# Side-chain swaps in a minibinder against an HK97-gp10 family protein

The target was the HK97-gp10 family putative phage morphogenesis protein from Brevibacterium.

Target sequence: MDGIQEWKNLGLDISRAGQRAHDKAAQAIGKTAADITADAKTYVPVDTGNLRASIGYDTYNQGDEMFAEIGPTANYGQHVELGTSRMAPQPYMAPAFNRRVTGFEQAMSKLAGEAIFPD

Starting binder sequence: QKFRISKNGLSEGEKKELVEKMIEDQEKKIEEYEEKNGDEEIVKKMEAARPKVTDILLKNYLKYYPQ

Predicted structure:
């Protein structure tokens, strides 16, 4: 009787830890996406105001998986980033991501320790 | 047409490296708690939660496109 109740309580604690990890990961993903968006807006060439205005992000939840899509919606965003036969590359997304990815990885690793601590 | 970052499959090497970092941080957190408080029931709960937390965090990792 007490063993059955302890088994149920431990299962609840594990489930709650999973929810904390999910919620903390969502916050880290959103913060990183916002920071990358802001950095990309500062890196994009000044004469591309429509491109700059189109830089944004969306976050998605699909079961236990969360992710962000970050970047411009303007059609020529890849041409500016990667260049063309007539235009040299002017990267804005790659440096924004590269600046922020280490902080995201550190945040995800740290929250692995934080999320196991019970409420 | 979007040029965006999204999470997609990690290589086995990337998963291993991330899991190792998560294990390290979990062990550090448990050690810090034991040094300060030492409540054995809390440590037991922390140890039991480690696999679930790690699994969820591996499902939620950003990756830049196009890389």
């Amino acid at each position: 009787m007490d063993g059955i109740q302890e088994w149920k309580n431990l299962g609840l604690d594990i489930s709650r830890a999973g929810q904390r990890a999910h919620d903390k990961a969502a916050q880290a993903i959103g913060k990183t996406a916002a920071d990358i968006t802001a950095d990309a807006k500062t890196y994009v060439p000044v004469d591309t105001g429509n491109l700059r205005a189109s830089i944004g992000y969306d976050t998605y939840n699909q079961g236990d998986e969360m992710f962000a899509e970050i970047g411009p919606t303007a059609n020529y965003g890849q041409h500016v980033e990667l260049g063309t036969s007539r235009m040299a590359p002017q990267p804005y997304m790659a440096p924004a991501f590269n600046r922020r990815v280490t902080g995201f990885e550190q945040a995800m690793s740290k929250l692995a320790g934080e999320a196991i601590f019970p409420d | 047409q979007k040029f965006r970052i999204s999470k997609n499959g990690l290589s086995e090497g990337e998963k291993k490296e991330l899991v190792e970092k998560m294990i390290e941080d979990q062990e550090k957190k448990i050690e810090e708690y034991e040094e300060k408080n030492g409540d054995e029931e809390i440590v037991k709960k922390m140890e039991a939660a480690r696999p679930k937390v790690t699994d969820i965090l591996l499902k939620n990792y950003l990756k830049y496109y196009p890389q």

All structures and binding effects described here were computational predictions, not measurements.

## 1. p.Tyr64Ala

Tyr64, on the binder's C-terminal strand, lay against target Ala94 and Phe97. Placed in the starting design, the initial reference, p.Tyr64Ala shifted predicted binding very unfavorably. The binder docked differently, with Ala64 beside target Gly18, suggesting that the ring had anchored the strand on a hydrophobic patch that a methyl group could not cover.

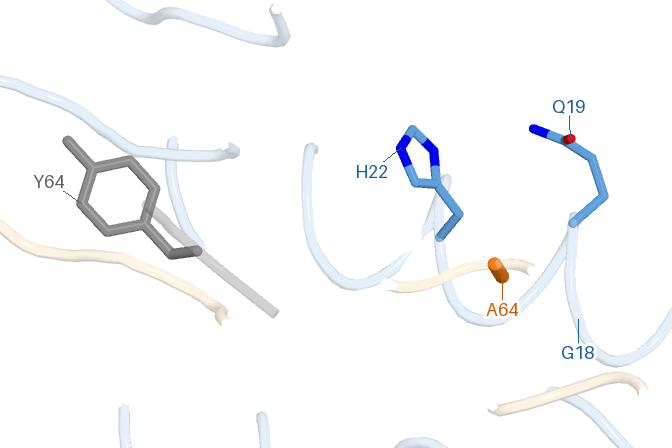
The p.Tyr64Ala site near target Gly18, Gln19 and His22, with the earlier binder overlaid on the new pose (old side chain gray, new orange, target residues blue). Each close-up shows one of several predicted models, with close polar atoms joined by dashes; some don't hold up in repeat predictions, and the text doesn't count them.

## 2. p.Ile30Ala

Ile30, in the binder's first helix, touched target Ile116. The computed effect of p.Ile30Ala on binding was strongly unfavorable. No reliable pose emerged, possibly because the shorter side chain removed hydrophobic cover from Ile116 or loosened the binder's own helices.

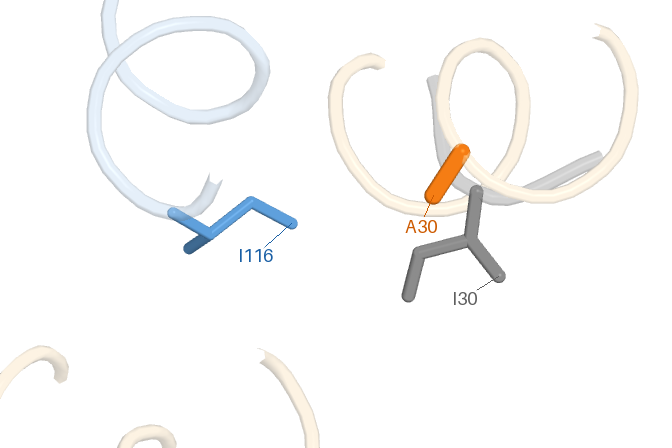
The p.Ile30Ala variant overlaid on the reference pose, beside target Ile116.

## 3. p.Leu57Phe

Leu57, in the binder's second helix, sat among target Ala21, Met108, Leu111 and Ala112. The predicted outcome of p.Leu57Phe for target engagement was a loss. The pose shifted, Phe57 made no lasting contact, and binder Gln26 left target Ala112. The rigid ring probably fitted this hydrophobic pocket less well than leucine did.

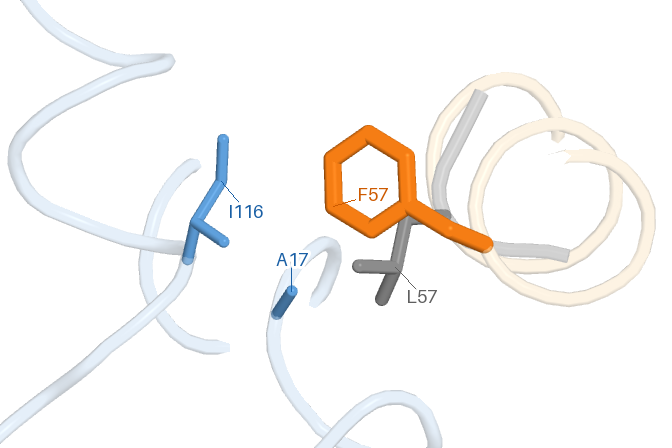
The p.Leu57Phe site with target Ala17 and Ile116, the earlier binder overlaid on the new pose.

## 4. p.Arg4Trp + p.Gln26Leu + p.Tyr64Ile

Arg4, in the binder's N-terminal loop, formed a salt bridge with target Asp58 and touched Glu69 and Ile70. Binder Gln26, in the first helix, met target Ile116 and hydrogen-bonded to the backbone of Ala112, while binder Tyr64 covered target Ala94 and Phe97. With all three swapped, predicted affinity worsened sharply. The complex could not be modelled with confidence; the lost amide or the lost tyrosine ring may have contributed, but no swap was isolated.

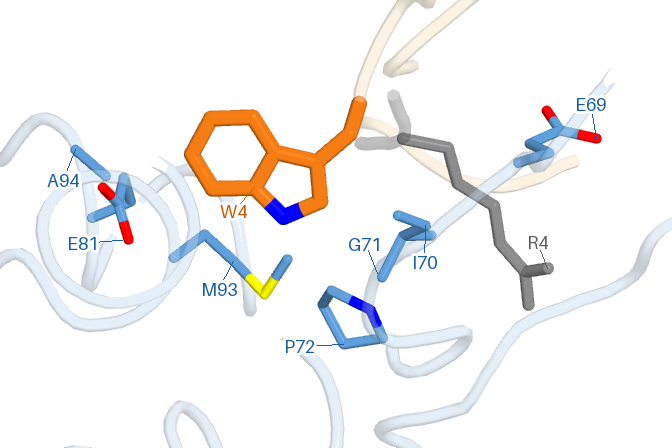
The p.Arg4Trp site with target residues including Glu69, Ile70, Pro72 and Met93.

## 5. p.Arg4Asp

This swap reversed the charge of binder Arg4, the partner of target Asp58. Placed in the reference, it left predicted binding about where it was and was not kept. In a shifted pose, Asp4 had no consistent partner, while binder Met22 gained target Met108 and binder Tyr65 gained target Glu69. The salt bridge therefore seemed dispensable, or was offset by the rearrangement.

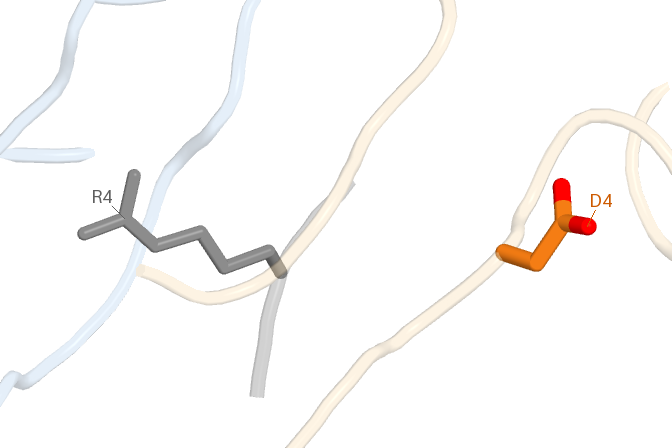
The p.Arg4Asp site, with the earlier binder overlaid on the new pose and no target residue near enough to draw.

## 6. p.Arg4Ile + p.Met22Arg + p.Lys63Phe

Besides Arg4, this candidate replaced binder Met22, which rested on target Ala112 from the first helix, and strand residue Lys63, which grazed target Phe97. Its computed effect on binding was strongly unfavorable. No dependable pose was found. A charge at position 22 may have suited the nonpolar contact poorly, although the other swaps could equally have been responsible.

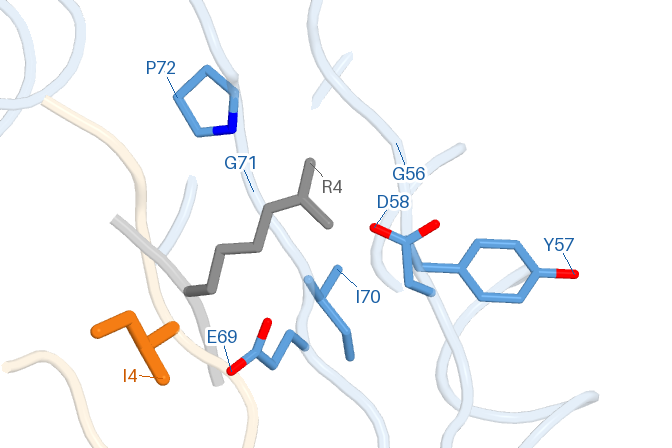
The p.Arg4Ile site overlaid on the reference pose, near target Asp58, Glu69 and Ile70.

## 7. p.Asp25Lys + p.Met46Leu + p.Ile56Asn

In the binder's first helix, Asp25 hydrogen-bonded to target Ser109. In its second, Met46 touched target Ile116 and Phe117, and Ile56 touched target Gly18, Ala21 and His22. The predicted outcome of swapping all three was a large loss of engagement. The binder's placement became uncertain. Polar asparagine at a hydrophobic contact was one plausible cause, inseparable from the others.

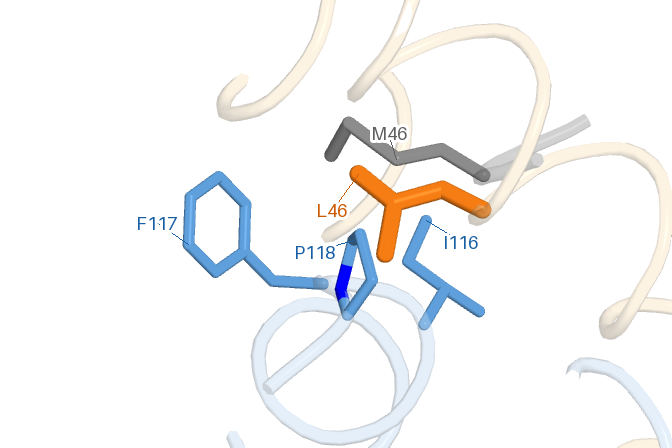
The p.Met46Leu site overlaid on the reference pose, with target Ile116, Phe117 and Pro118.

## 8. p.Asp25Glu + p.Arg50His + p.Lys59Arg

Binder Asp25 bonded to target Ser109. On the binder's second helix, Arg50 leaned on target Ile116, and Lys59 paired with target Asp64 and touched Glu65. After these swaps, modelled affinity worsened greatly. In a different pose, Glu25 met target Ile116 and Phe117, His50 brushed target Trp7, and Arg59 had no stable partner. Two swaps conserved charge, so side-chain shape may have mattered, as may the charge lost at position 50.

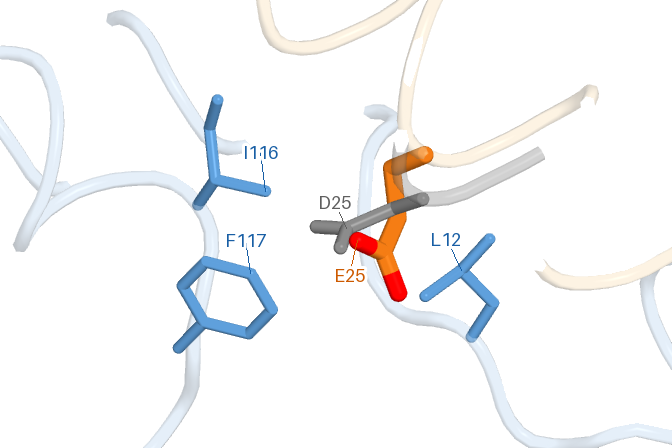
The p.Asp25Glu site with target Leu12, Ile116 and Phe117, the earlier binder overlaid on the new pose.

## 9. p.Ala49Pro

Ala49, midway along the binder's second helix, contacted target Ile116. Introduced into the reference, p.Ala49Pro shifted predicted binding very unfavorably. No trustworthy pose resulted. Proline lacks the amide hydrogen needed for helical hydrogen bonding and probably distorted this contact helix.

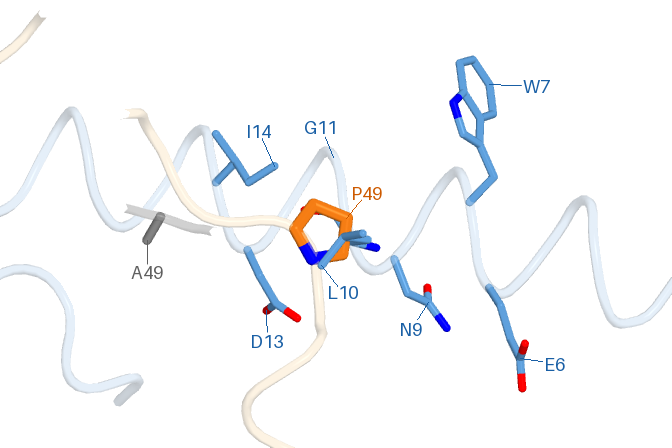
The p.Ala49Pro variant overlaid on the reference pose, near target Leu10, Asp13 and Ile14.

## 10. p.Tyr61Lys

Tyr61, on the binder's strand, lay against target Phe104 and Glu105. The computed effect of p.Tyr61Lys on binding was favorable, and this candidate became the reference.

The pose shifted, with Lys61 resting on target Phe67 and making backbone-to-backbone hydrogen bonds with Met66 and Ala68. Binder Asn60 now faced target Ile29 and Phe104, and binder Met22 gained target Met108 and Ser109, while the N-terminal loop gave up contacts. Lysine, with a long chain ending in a charge that prefers solvent, probably favored a strand register that paired with the edge of the target's sheet.

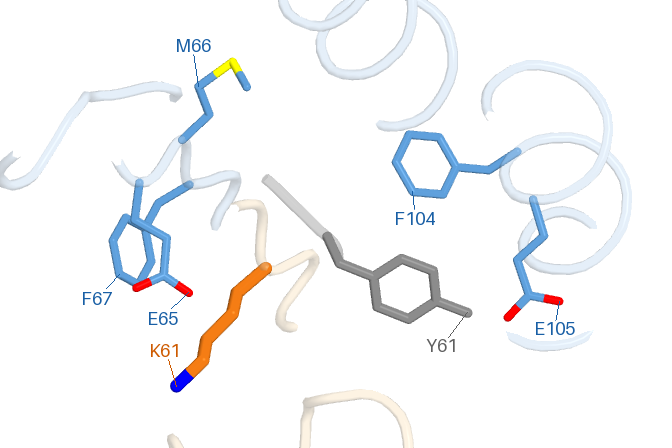
The p.Tyr61Lys site with target Met66, Phe67, Phe104 and Glu105.

## 11. p.Asn60Phe

In the new reference, binder Asn60 was a polar residue against hydrophobic target Ile29 and Phe104. The predicted outcome of p.Asn60Phe for engagement was essentially no change, and the reference stood. Phe60 reached target His22, Ala25, Ala26, Ile29, Met66 and Met108, while binder Lys52 lost target Gly18. The site apparently had room for a ring, but the contacts did not explain why filling it brought no benefit.

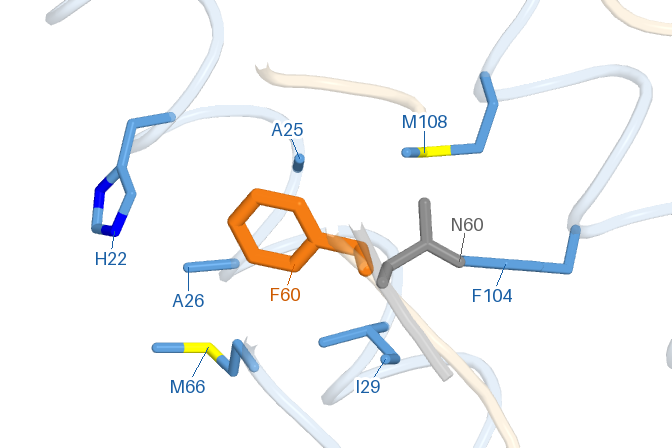
The p.Asn60Phe site among target His22, Ala25, Ile29, Met66 and Met108.

## 12. p.Asp25Ala + p.Lys29Ala + p.Asn60Val

Binder Asp25 hydrogen-bonded to target Ser109 and the backbone of Lys110. Binder Lys29, a helical turn away, touched target Gly113, and binder Asn60 faced target Ile29 and Phe104. With these swaps, predicted affinity improved, and all three entered the reference.

Ala25 only skimmed target Ser109 and Gly113, Ala29 kept the Gly113 contact, and Val60 nestled against target Ile29, Met66 and Met108. Binder Leu62 also gained target Thr32. Valine is hydrophobic and favors strands, while alanine favors helices and could suit a close approach to glycine. Either might have helped, but their shares were not separated.

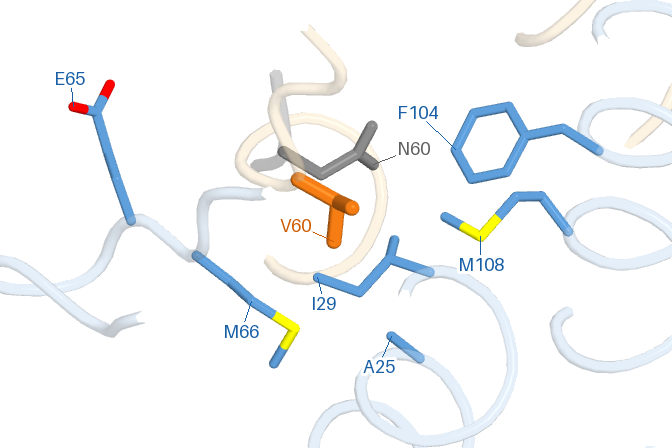
The p.Asn60Val site with target Ile29, Met66, Phe104 and Met108.

## 13. p.Tyr33Gln

Tyr33, late in the binder's first helix, touched target Phe117. Placed in the reference, p.Tyr33Gln left predicted binding roughly where it was and was not carried forward. Gln33 retained the contact, suggesting that an aromatic ring was unnecessary there.

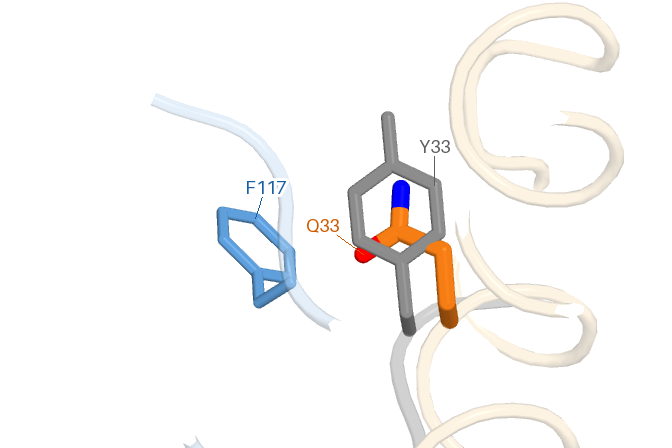
The p.Tyr33Gln site beside target Phe117.

## 14. p.Lys61Met + p.Leu62Asn + p.Gln67Asp

Binder Lys61 paired with target Met66 and Ala68, and binder Leu62 sat among target Thr32, Ile70, Phe97 and Phe104. The binder's terminal Gln67 scarcely reached target Leu82. The computed effect of the combined swaps on binding was strongly unfavorable. No convincing pose was obtained. Placing asparagine in the hydrophobic pocket of Leu62 was a likely cause, though it was not tested alone.

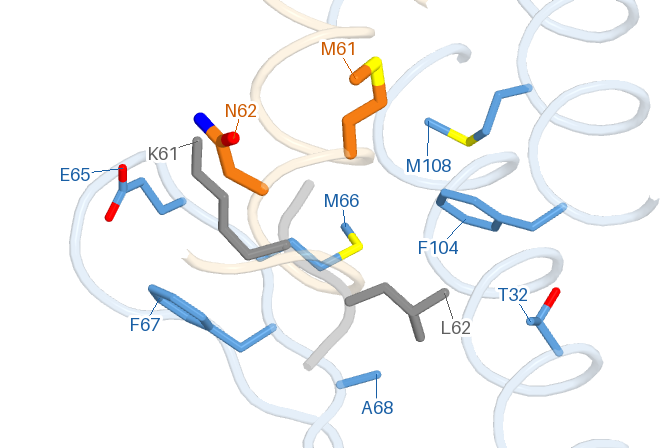
The p.Leu62Asn and p.Lys61Met sites overlaid on the reference pose, with target Thr32, Met66, Phe67 and Phe104.

## 15. p.Arg4Ser + p.Leu57Tyr + p.Lys59Arg

Binder Arg4 no longer had a regular partner, while Leu57 still occupied the pocket around target Met108. Binder Lys59 formed a salt bridge with target Asp64, touched Glu65 and paired with the backbone of Met66. The predicted outcome of these swaps for engagement was a large loss.

Ser4 remained free. Tyr57 kept the pocket contacts, adding target Ala25 and a hydrogen bond to the backbone of Leu111, and Arg59 kept the backbone pairing but lost the salt bridge. These contacts did not explain so large a decline, although a poor aromatic fit at position 57 would agree with candidate 3.

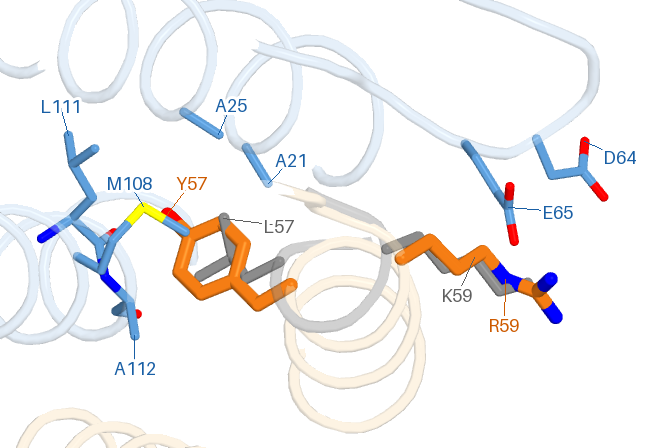
The p.Leu57Tyr and p.Lys59Arg sites with target Ala21, Asp64, Glu65, Met108 and Leu111.

## 16. p.Val60Arg

Binder Val60 lay against target Ile29, Met66 and Met108. With p.Val60Arg, expected affinity worsened steeply, and the binder could not be placed reliably. Because polar asparagine and bulky phenylalanine had both been accommodated, burial of a charge was the likelier problem.

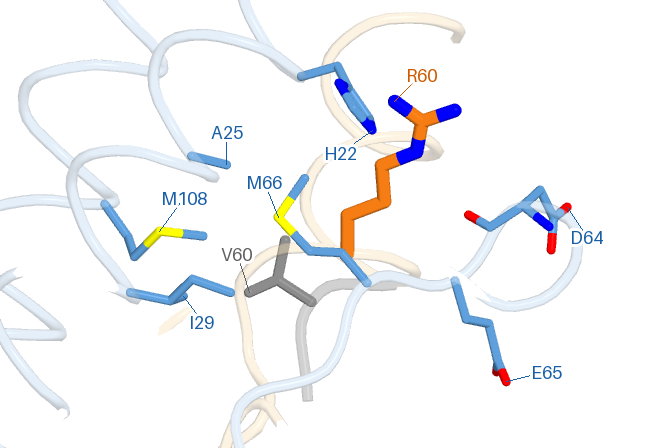
The p.Val60Arg variant overlaid on the reference pose, near target Ile29, Met66 and Met108.

## 17. p.Lys59Tyr

Lys59, where the binder's second helix met its strand, engaged target Asp64, Glu65 and Met66. Placed in the reference, p.Lys59Tyr shifted predicted binding very unfavorably. No well-defined pose emerged. A neutral ring could not replace the salt bridge and probably suited this acidic spot poorly.

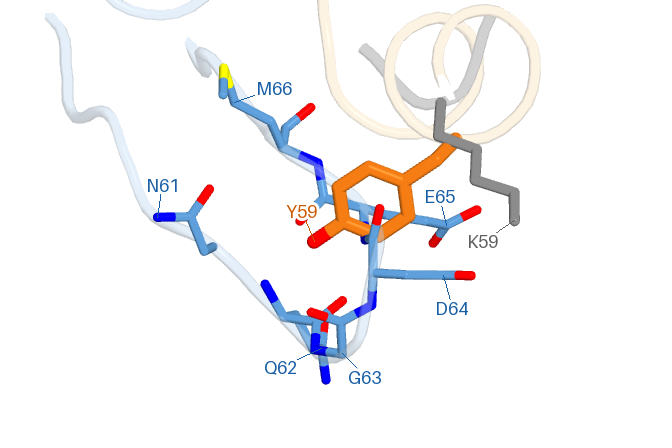
The p.Lys59Tyr variant overlaid on the reference pose, near target Asp64, Glu65 and Met66.

## Final design and target preferences

Candidate 12 was the best design overall. It carried p.Asp25Ala + p.Lys29Ala + p.Asn60Val + p.Tyr61Lys, had a confidently modelled interface, and was predicted to bind far better than the starting design.

Final binder sequence: QKFRISKNGLSEGEKKELVEKMIEAQEKAIEEYEEKNGDEEIVKKMEAARPKVTDILLKVKLKYYPQ

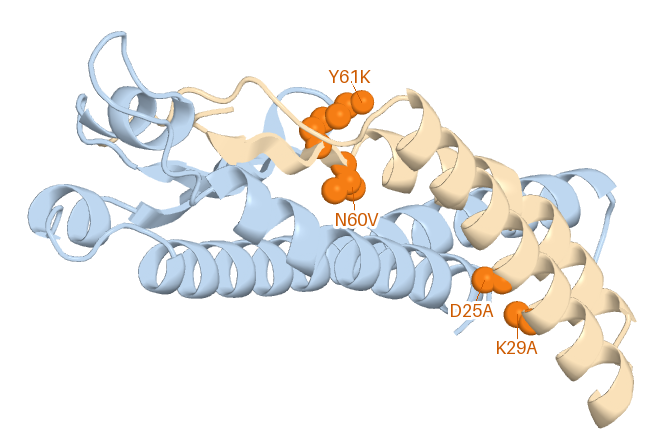
The final complex, with the target pale blue, the binder pale orange and side chains differing from the start as orange spheres.

The predictions favored a binder strand paired through its backbone with target Met66, Ala68 and Ile70. Along it, they favored lysine over tyrosine at position 61, and hydrophobic side chains at alternating positions: Val60 toward target Ile29 and Met108, Leu62 toward target Phe97 and Phe104, and Tyr64 toward target Ala94 and Phe97. Just before the strand, lysine was preferred at position 59, beside target Asp64.

On the binder's helices, the predictions favored aliphatic side chains, notably Ile30 against target Ile116 and Leu57 in the pocket around target Met108. Alanines at binder positions 25 and 29 were supported only together with Val60, while position 33 tolerated glutamine and position 4 tolerated aspartate. Single swaps argued against alanine at 30 or 64, proline at 49, a ring at 57 or 59, and arginine at 60. Combined swaps suggested, less firmly, avoiding polar residues at 22, 56 and 62.